Biochemist: The target is an HTH cro/C1-type domain-containing protein: MQNGRMHNRIALFRNDRNVSRRELAEAVGVNPQTIGYLERGDYNPSLELGLKIAAYFDVPVDLIFSLAPFPSLTDALRRAGDA

The starting minibinder is: SEAAKKELKEIHKAALSFLKSFLKKAGKSKKKIKKLAKEFNKLADAHVKNMTKETAKAVSKFLDKYYFKPQGLKSPALRRKRALFFFAFIQFV

This is the structural model for those sequences.
Amino acid sequence: MQNGRMHNRIALFRNDRNVSRRELAEAVGVNPQTIGYLERGDYNPSLELGLKIAAYFDVPVDLIFSLAPFPSLTDALRRAGDA
Amino acid sequence: SEAAKKELKEIHKAALSFLKSFLKKAGKSKKKIKKLAKEFNKLADAHVKNMTKETAKAVSKFLDKYYFKPQGLKSPALRRKRALFFFAFIQFV
């Protein structure tokens, strides 16, 4: 069910890379509080900010942000293999 | 948790299937494919049991060496598959 909030995996990638909210915020030009708000889904990032975050982690933007609930990584892998 | 272990086992099964299919198409012997599958399963089992960054990295490096790097990473589809697998391995760490 779409409720106007974007889904994200910012915390997942940040923790995997041992990156603080402060470090990420500095890299993408925002306050650390903004990273916290984004992680909780309190507001949607601009397209530019979303792309900067994806580029920081070197991942396709649709793996870290989504308008719909993310498909499970297992389901995404099944589809990737068949295509 | 048991749900996490179950999902991780499904991810490892998919990875092994892709690896075996690629190795067969690449002309590797049945003996070599069986050996590599056994080595992959050993790393995968350790990751299901421990779920650490270290065990996830071991599985990722193995798949990179024997599946992704030999195919080259020029294809956007292959680079996306690689990203999906690597992050699937860490999701429960």
């Amino acid at each position: 069910m779409q409720n106007g909030r974007m889904h994200n995996r910012i915390a997942l990638f940040r923790n995997d890379r041992n990156v603080s909210r402060r470090e990420l915020a500095e890299a993408v030009g925002v306050n650390p509080q903004t990273i916290g708000y984004l992680e909780r889904g309190d507001y949607n990032p601009s397209l530019e900010l979303g792309l900067k975050i994806a580029a920081y982690f070197d991942v396709p933007v649709d793996l870290i942000f989504s308008l719909a609930p993310f498909p499970s990584l297992t389901d995404a892998l099944r589809r990737a293999g068949d295509a | 948790s048991e749900a996490a272990k179950k999902e991780l086992k499904e991810i490892h099964k998919a990875a092994l299937s892709f690896l075996k299919s690629f190795l067969k198409k690449a002309g590797k012997s049945k003996k070599k494919i069986k050996k590599l599958a056994k080595e992959f399963n050993k790393l995968a089992d350790a990751h299901v049991k421990n779920m650490t960054k270290e065990t996830a990295k071991a599985v990722s490096k193995f798949l990179d060496k024997y599946y992704f790097k030999p195919q080259g990473l020029k294809s956007p589809a292959l680079r996306r598959k690689r990203a999906l697998f690597f992050f699937a391995f860490i999701q429960f760490v």

Structural biologist: All structures and effects here come from a model's prediction and rating of the interface, not from measurement.

Biochemist: What happens when binder Lys53, in helix 3, goes to Arg?

Structural biologist: The starting design cannot be placed reliably on the target, so the lysine has no assignable partners. Predicted binding is essentially unchanged. The swap keeps the positive charge, the placement stays uncertain, and the start remains the parent.

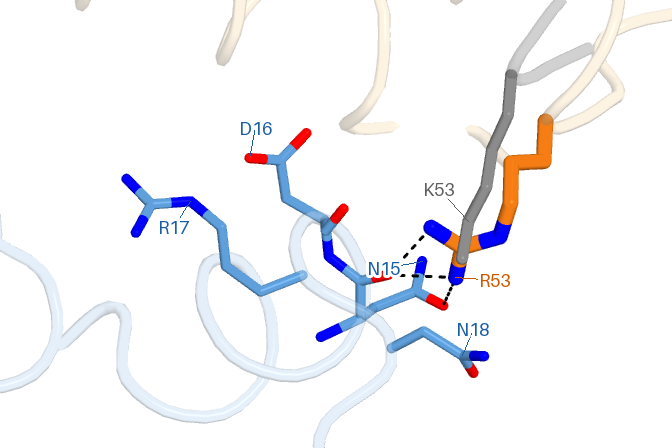
Binder Lys53 to Arg, with the old side chain gray, the new one orange, and target Asn15, Asp16, Arg17 and Asn18 blue. Only one of the repeated predictions is pictured each time, with dashes for its possible hydrogen bonds; some don't hold up in repeat predictions, and the text doesn't count them.

Biochemist: And Ile11 to Tyr, in the binder's helix 1?

Structural biologist: Ile11's contacts are likewise unknown. The swap leaves predicted binding about the same, and the larger aromatic side chain brings no dependable docking.

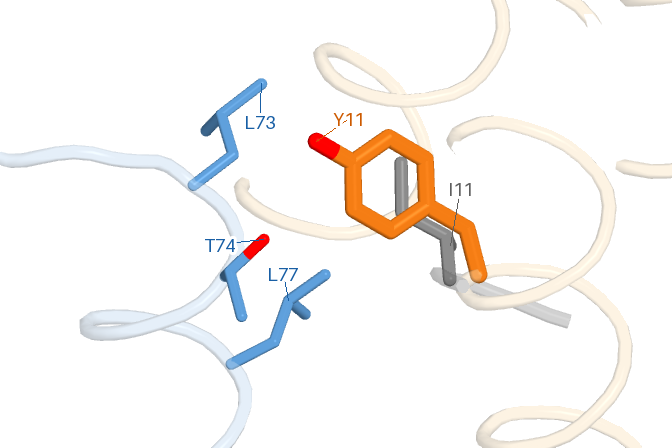
Binder Ile11 to Tyr, with target Leu73, Thr74 and Leu77.

Biochemist: What about Leu84 to Ala, in binder helix 4?

Structural biologist: I cannot say what Leu84 touches in this parent. Predicted binding is reduced. Losing hydrophobic surface may be the cost, but this design has no trustworthy placement to check that against.

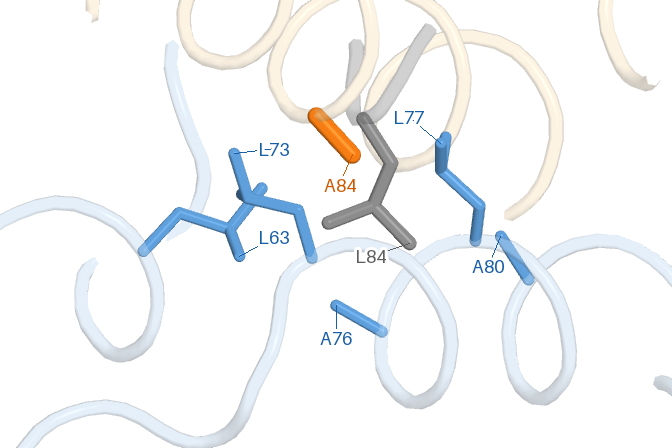
Binder Leu84 to Ala, with target Leu63, Leu73, Ala76, Leu77 and Ala80.

Biochemist: Suppose the same Leu84 goes to Pro.

Structural biologist: That also reduces predicted binding, with the docking still unresolved. Proline lacks a backbone NH and may disturb the helix, and like alanine it gives up leucine's bulk. Leu84 stays.

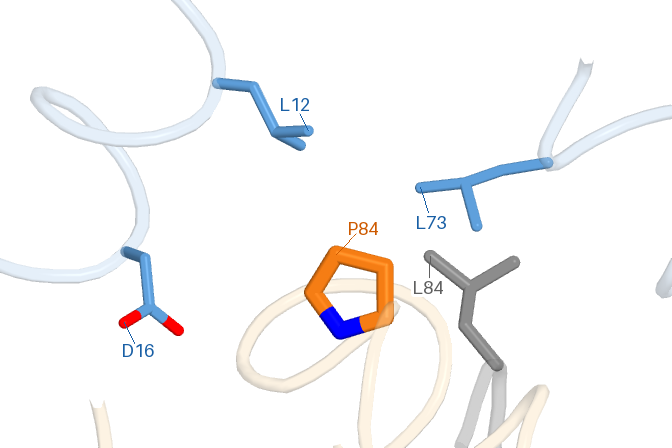
Binder Leu84 to Pro, with the old binder overlaid on the new pose, and target Leu12, Asp16 and Leu73.

Biochemist: How do Lys81 to Val and Ala88 to Phe fare together, both in binder helix 4?

Structural biologist: Neither original residue has established contacts. With the pair, predicted binding is reduced. No reliable arrangement emerges to explain it, and I cannot blame either swap alone.

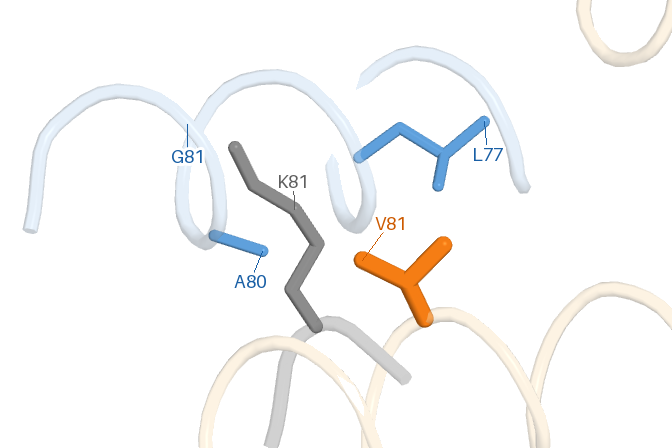
Binder Lys81 to Val, with target Leu77, Ala80 and Gly81.

Biochemist: And Gln91 to Met, farther along that helix?

Structural biologist: The glutamine's partners are undetermined, and predicted binding hardly moves. Methionine does rest against target Leu73, a reasonable hydrophobic pairing, but it brings no clear advantage and is not kept.

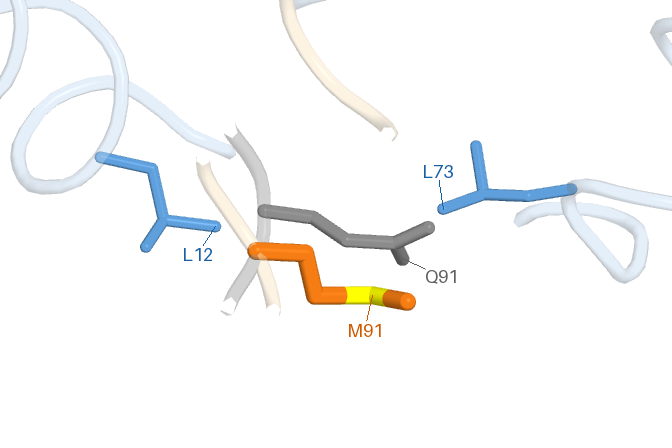
Binder Gln91 to Met, with target Leu12 and Leu73.

Biochemist: What of Glu7 to Tyr in binder helix 1, combined with Gln91 to Trp?

Structural biologist: The parent offers no dependable contacts for either. This design has reduced predicted binding. Its position on the target is uncertain too, so I cannot tell which aromatic replacement hurts, or why.

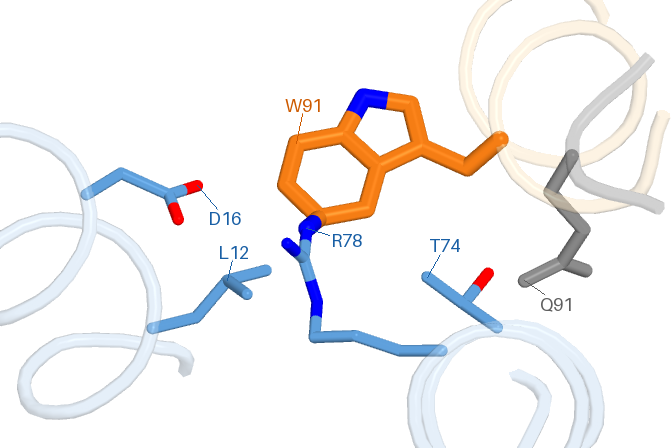
Binder Gln91 to Trp, with the old binder overlaid on the new pose, and target Leu12, Asp16, Thr74 and Arg78.

Biochemist: How about Ile90 to Val with Gln91 to His, in binder helix 4?

Structural biologist: Again the old contacts are unknown. Predicted binding stays level. Val90 lies against target Asp16 and His91 against target Leu73, without evident benefit, so the start is still the parent.

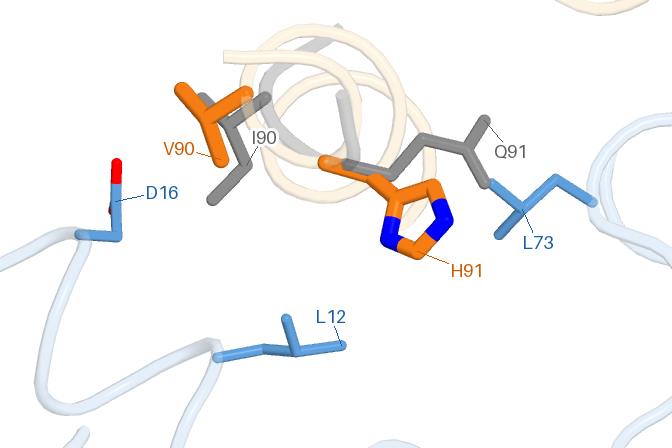
Binder Ile90 to Val and Gln91 to His, with target Leu12, Asp16 and Leu73.

Biochemist: What does Phe87 to Leu do, in the same helix?

Structural biologist: Phe87 has no definable partners in the parent. Predicted binding is greatly improved. Leu87 nestles among target Arg9, Phe13, Leu63 and Leu73, a mostly hydrophobic patch. A smaller, branched side chain probably fits where the rigid ring does not, letting the helix settle. This design becomes the parent.

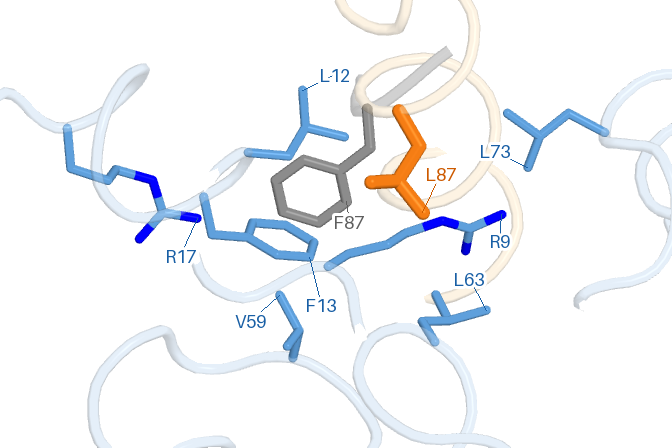
Binder Phe87 to Leu, with target residues including Arg9, Leu12, Phe13, Leu63 and Leu73.

Biochemist: And its neighbor, Phe86 to Arg?

Structural biologist: Phe86 lies against target Phe13 and Asp16. The swap improves predicted binding by a large margin. Arg86 gives up Phe13 but stays against Asp16 and forms a salt bridge with it, which likely suits a carboxylate better than a nonpolar ring does.

Elsewhere, binder Ile11 reaches target Thr74, binder Leu87 trades target Arg9 for Leu12, and the hydrogen bond from binder Lys53 moves from the backbone of target Asn15 to its side chain. Arg86 joins Leu87 in the parent.

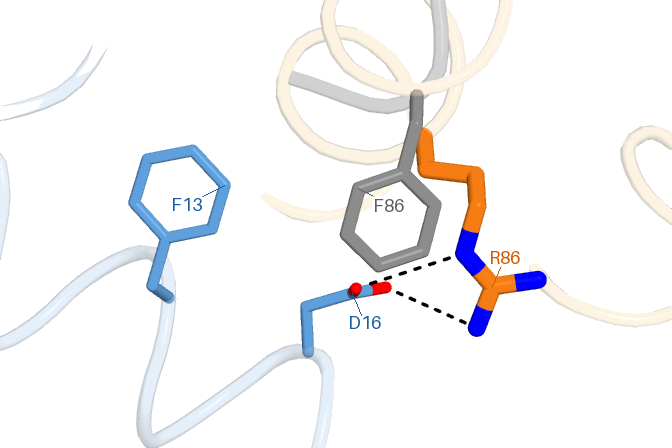
Binder Phe86 to Arg, with target Phe13 and Asp16.

Biochemist: What about Lys25 to Arg, in binder helix 1?

Structural biologist: Lys25 makes no persistent contact with the target. Predicted binding is reduced. Arginine makes none either, and binder Leu87 regaining target Arg9 does not obviously explain the loss.

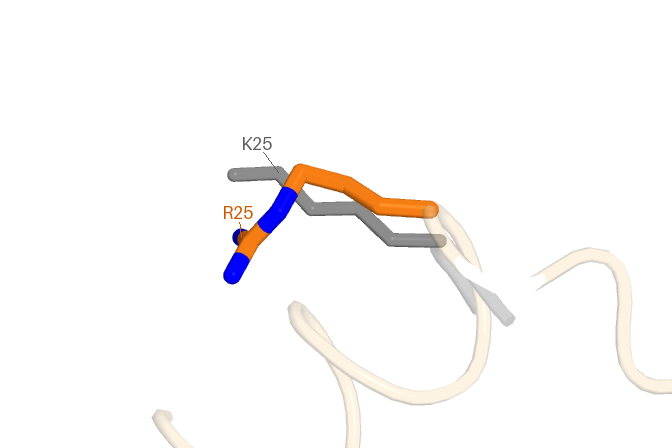
Binder Lys25 to Arg, with no target residue near enough to draw.

Biochemist: And Lys57 to Ser, in binder helix 3?

Structural biologist: Lys57 also lacks a regular target partner. Here too, predicted binding is reduced. Serine gains no partner, but binder Glu7 loses its hydrogen bond to target Thr74. Binder Lys53 shifts back to the backbone of target Asn15 and leans on Asp16, while binder Leu87 regains target Arg9. The cost may therefore be indirect. Both lysines stay.

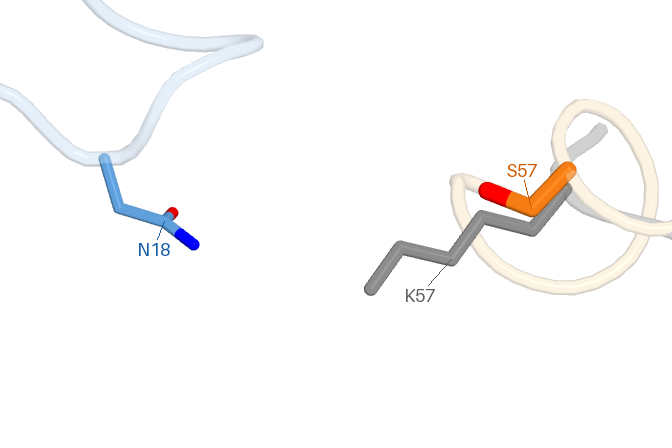
Binder Lys57 to Ser, with target Asn18.

Biochemist: How does Phe18 to His fare, in binder helix 1?

Structural biologist: Phe18 sits against target Gly81. The swap reduces predicted binding. Histidine hydrogen-bonds to the backbone of target Leu77 and touches Ala80, but leaves Gly81. Glycine exposes backbone that a broad ring can cover, and the new bond may not make up for losing that cover.

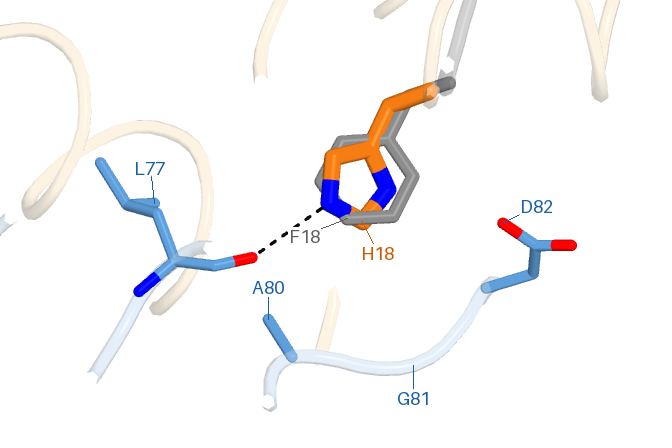
Binder Phe18 to His, with target Leu77, Ala80, Gly81 and Asp82.

Biochemist: What happens with Arg86 to Val, in binder helix 4?

Structural biologist: Arg86 lies along target Asp16 and pairs with its charge. Predicted binding is sharply reduced. Valine only grazes Asp16, and binder Lys53 and Leu87 pick up the target's Asn15 backbone and Arg9, respectively. With both phenylalanine and valine far behind arginine, reach and positive charge appear to matter here.

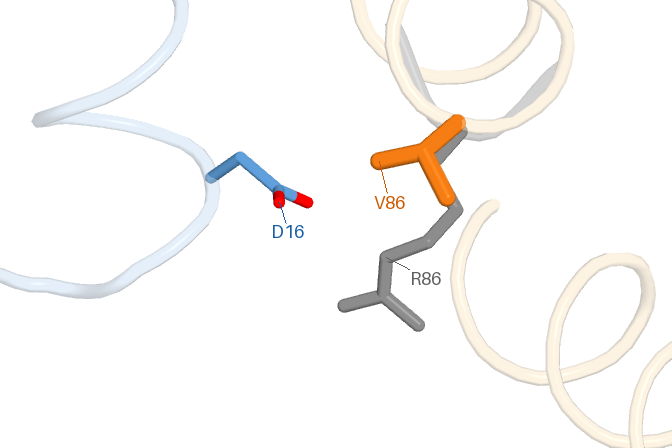
Binder Arg86 to Val, with target Asp16.

Biochemist: And Arg80 to Lys, in that helix?

Structural biologist: Arg80 forms a salt bridge with target Asp62 and touches Leu63. Predicted binding is practically unchanged. Lysine keeps the Leu63 contact without the bridge, suggesting that this charge pair matters less than the one at target Asp16. The parent retains Arg80.

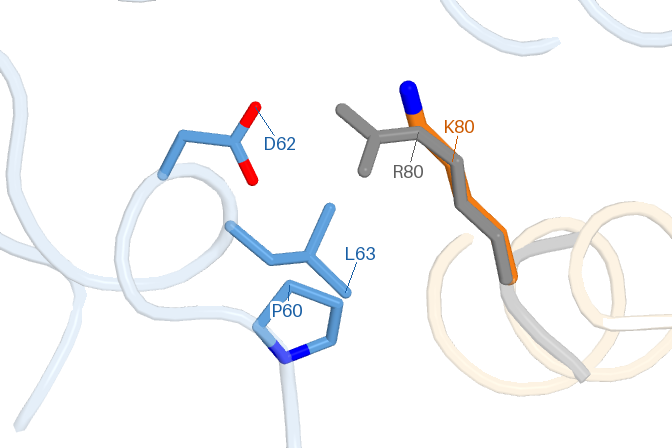
Binder Arg80 to Lys, with target Pro60, Asp62 and Leu63.

Biochemist: What about Ala14 to Ile in binder helix 1, together with Ala83 to Thr in helix 4?

Structural biologist: Ala14 has no lasting target contact, and Ala83 just brushes target Val59 and Leu63. Together the swaps improve predicted binding. Ile14 meets target Arg78, while Thr83 fits against target Phe13 and Leu63. Binder Glu10 gains packing with target Thr74 and Arg78, and the backbone of binder Val93 hydrogen-bonds to target Asn15, although binder Leu84 loses target Leu63.

The larger side chains plausibly fill gaps left by alanine, but their contributions cannot be separated. Both enter the parent.

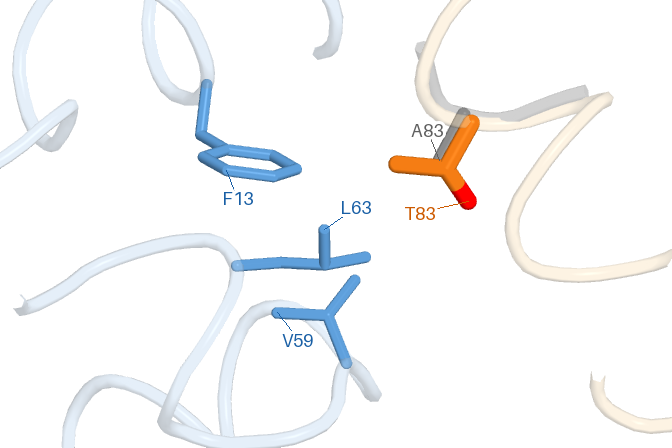
Binder Ala83 to Thr, with target Phe13, Val59 and Leu63.

Biochemist: What does Phe18 to Tyr do, in binder helix 1?

Structural biologist: Phe18 still covers target Gly81. Predicted binding comes out about the same. Tyrosine keeps that contact, touches target Asp82 and hydrogen-bonds to the target backbone at Leu77 and Gly81. Binder Lys81 also bonds to the Gly81 backbone.

However, binder Glu10 and Leu84 lose packing with target Arg78 and Ala76, respectively, and binder Val93 loses its bond to target Asn15. Gains and losses may cancel, and Phe18 stays.

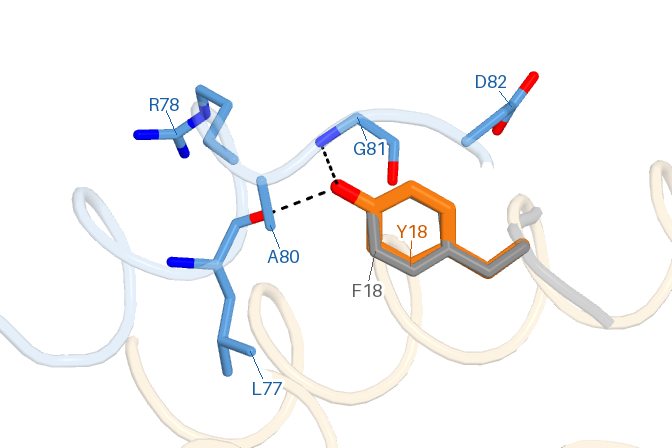
Binder Phe18 to Tyr, with target Leu77, Arg78, Ala80, Gly81 and Asp82.

Biochemist: And Phe85 to Met, in binder helix 4?

Structural biologist: Phe85 rests on target Leu77. There is no appreciable change in predicted binding. Methionine reaches the same leucine, so a flexible hydrophobic chain seems an adequate substitute. Binder Leu84 trades target Leu77 for Leu63, while binder Glu10 and Ala88 lose target Thr74 and Leu73, respectively. The parent stands.

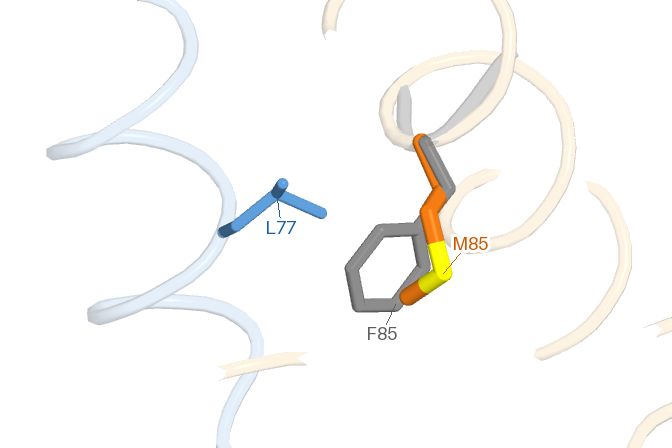
Binder Phe85 to Met, with target Leu77.

Biochemist: What if that Phe85 goes to Arg?

Structural biologist: The starting point is the same ring on target Leu77, and predicted binding is reduced. Arginine still touches Leu77, but binder Leu84 loses it, and binder Glu10 loses packing with target Thr74 and Arg78. A charged group probably suits this nonpolar spot less than phenylalanine or methionine does.

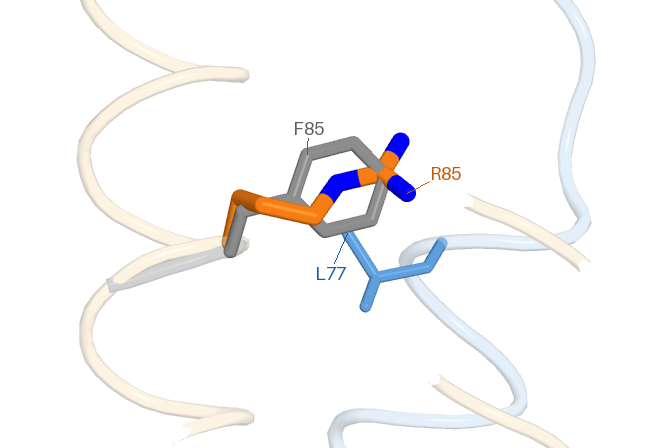
Binder Phe85 to Arg, with target Leu77.

Biochemist: Which design is best overall?

Structural biologist: The one carrying Phe87 to Leu, Phe86 to Arg, Ala14 to Ile and Ala83 to Thr. Its predicted binding is greatly improved over the start, and its interface is modelled with confidence.

Its sequence is: SEAAKKELKEIHKIALSFLKSFLKKAGKSKKKIKKLAKEFNKLADAHVKNMTKETAKAVSKFLDKYYFKPQGLKSPALRRKRTLFRLAFIQFV

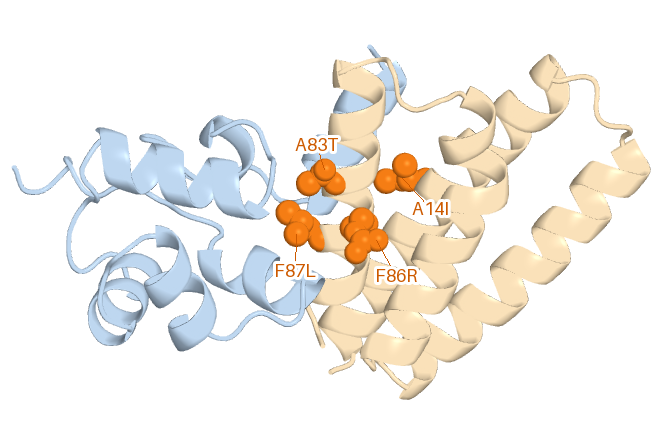
The whole final complex, with the target pale blue, the binder pale orange, and side chains that differ from the start as orange spheres.

Biochemist: So what does this target want from a binder?

Structural biologist: The predictions favor an interface built on binder helix 4, above all leucine at 87 against target Leu12, Phe13 and Leu73, and arginine at 86 paired with target Asp16. Beside them, they favor leucine at binder position 84 against target Ala76 and Leu77, and phenylalanine or methionine at 85 on that same leucine. Position 80 accepts arginine or lysine.

Binder Ile14 and Thr83 are favored as a pair, the first reaching target Arg78 and the second target Phe13 and Leu63. Helix 1 also supplies a broad ring at 18, phenylalanine or tyrosine, over target Gly81. Hydrogen bonds from binder Glu7 to target Thr74, and from binder Lys53 to target Asn15 and Asn18, may add support.

In the binder, the predictions disfavor phenylalanine at 87, phenylalanine or valine at 86, alanine or proline at 84, arginine at 85 and histidine at 18. They also caution against assuming that an extra hydrogen bond helps, or that residues without target contacts, such as Lys25 and Lys57, can be swapped freely.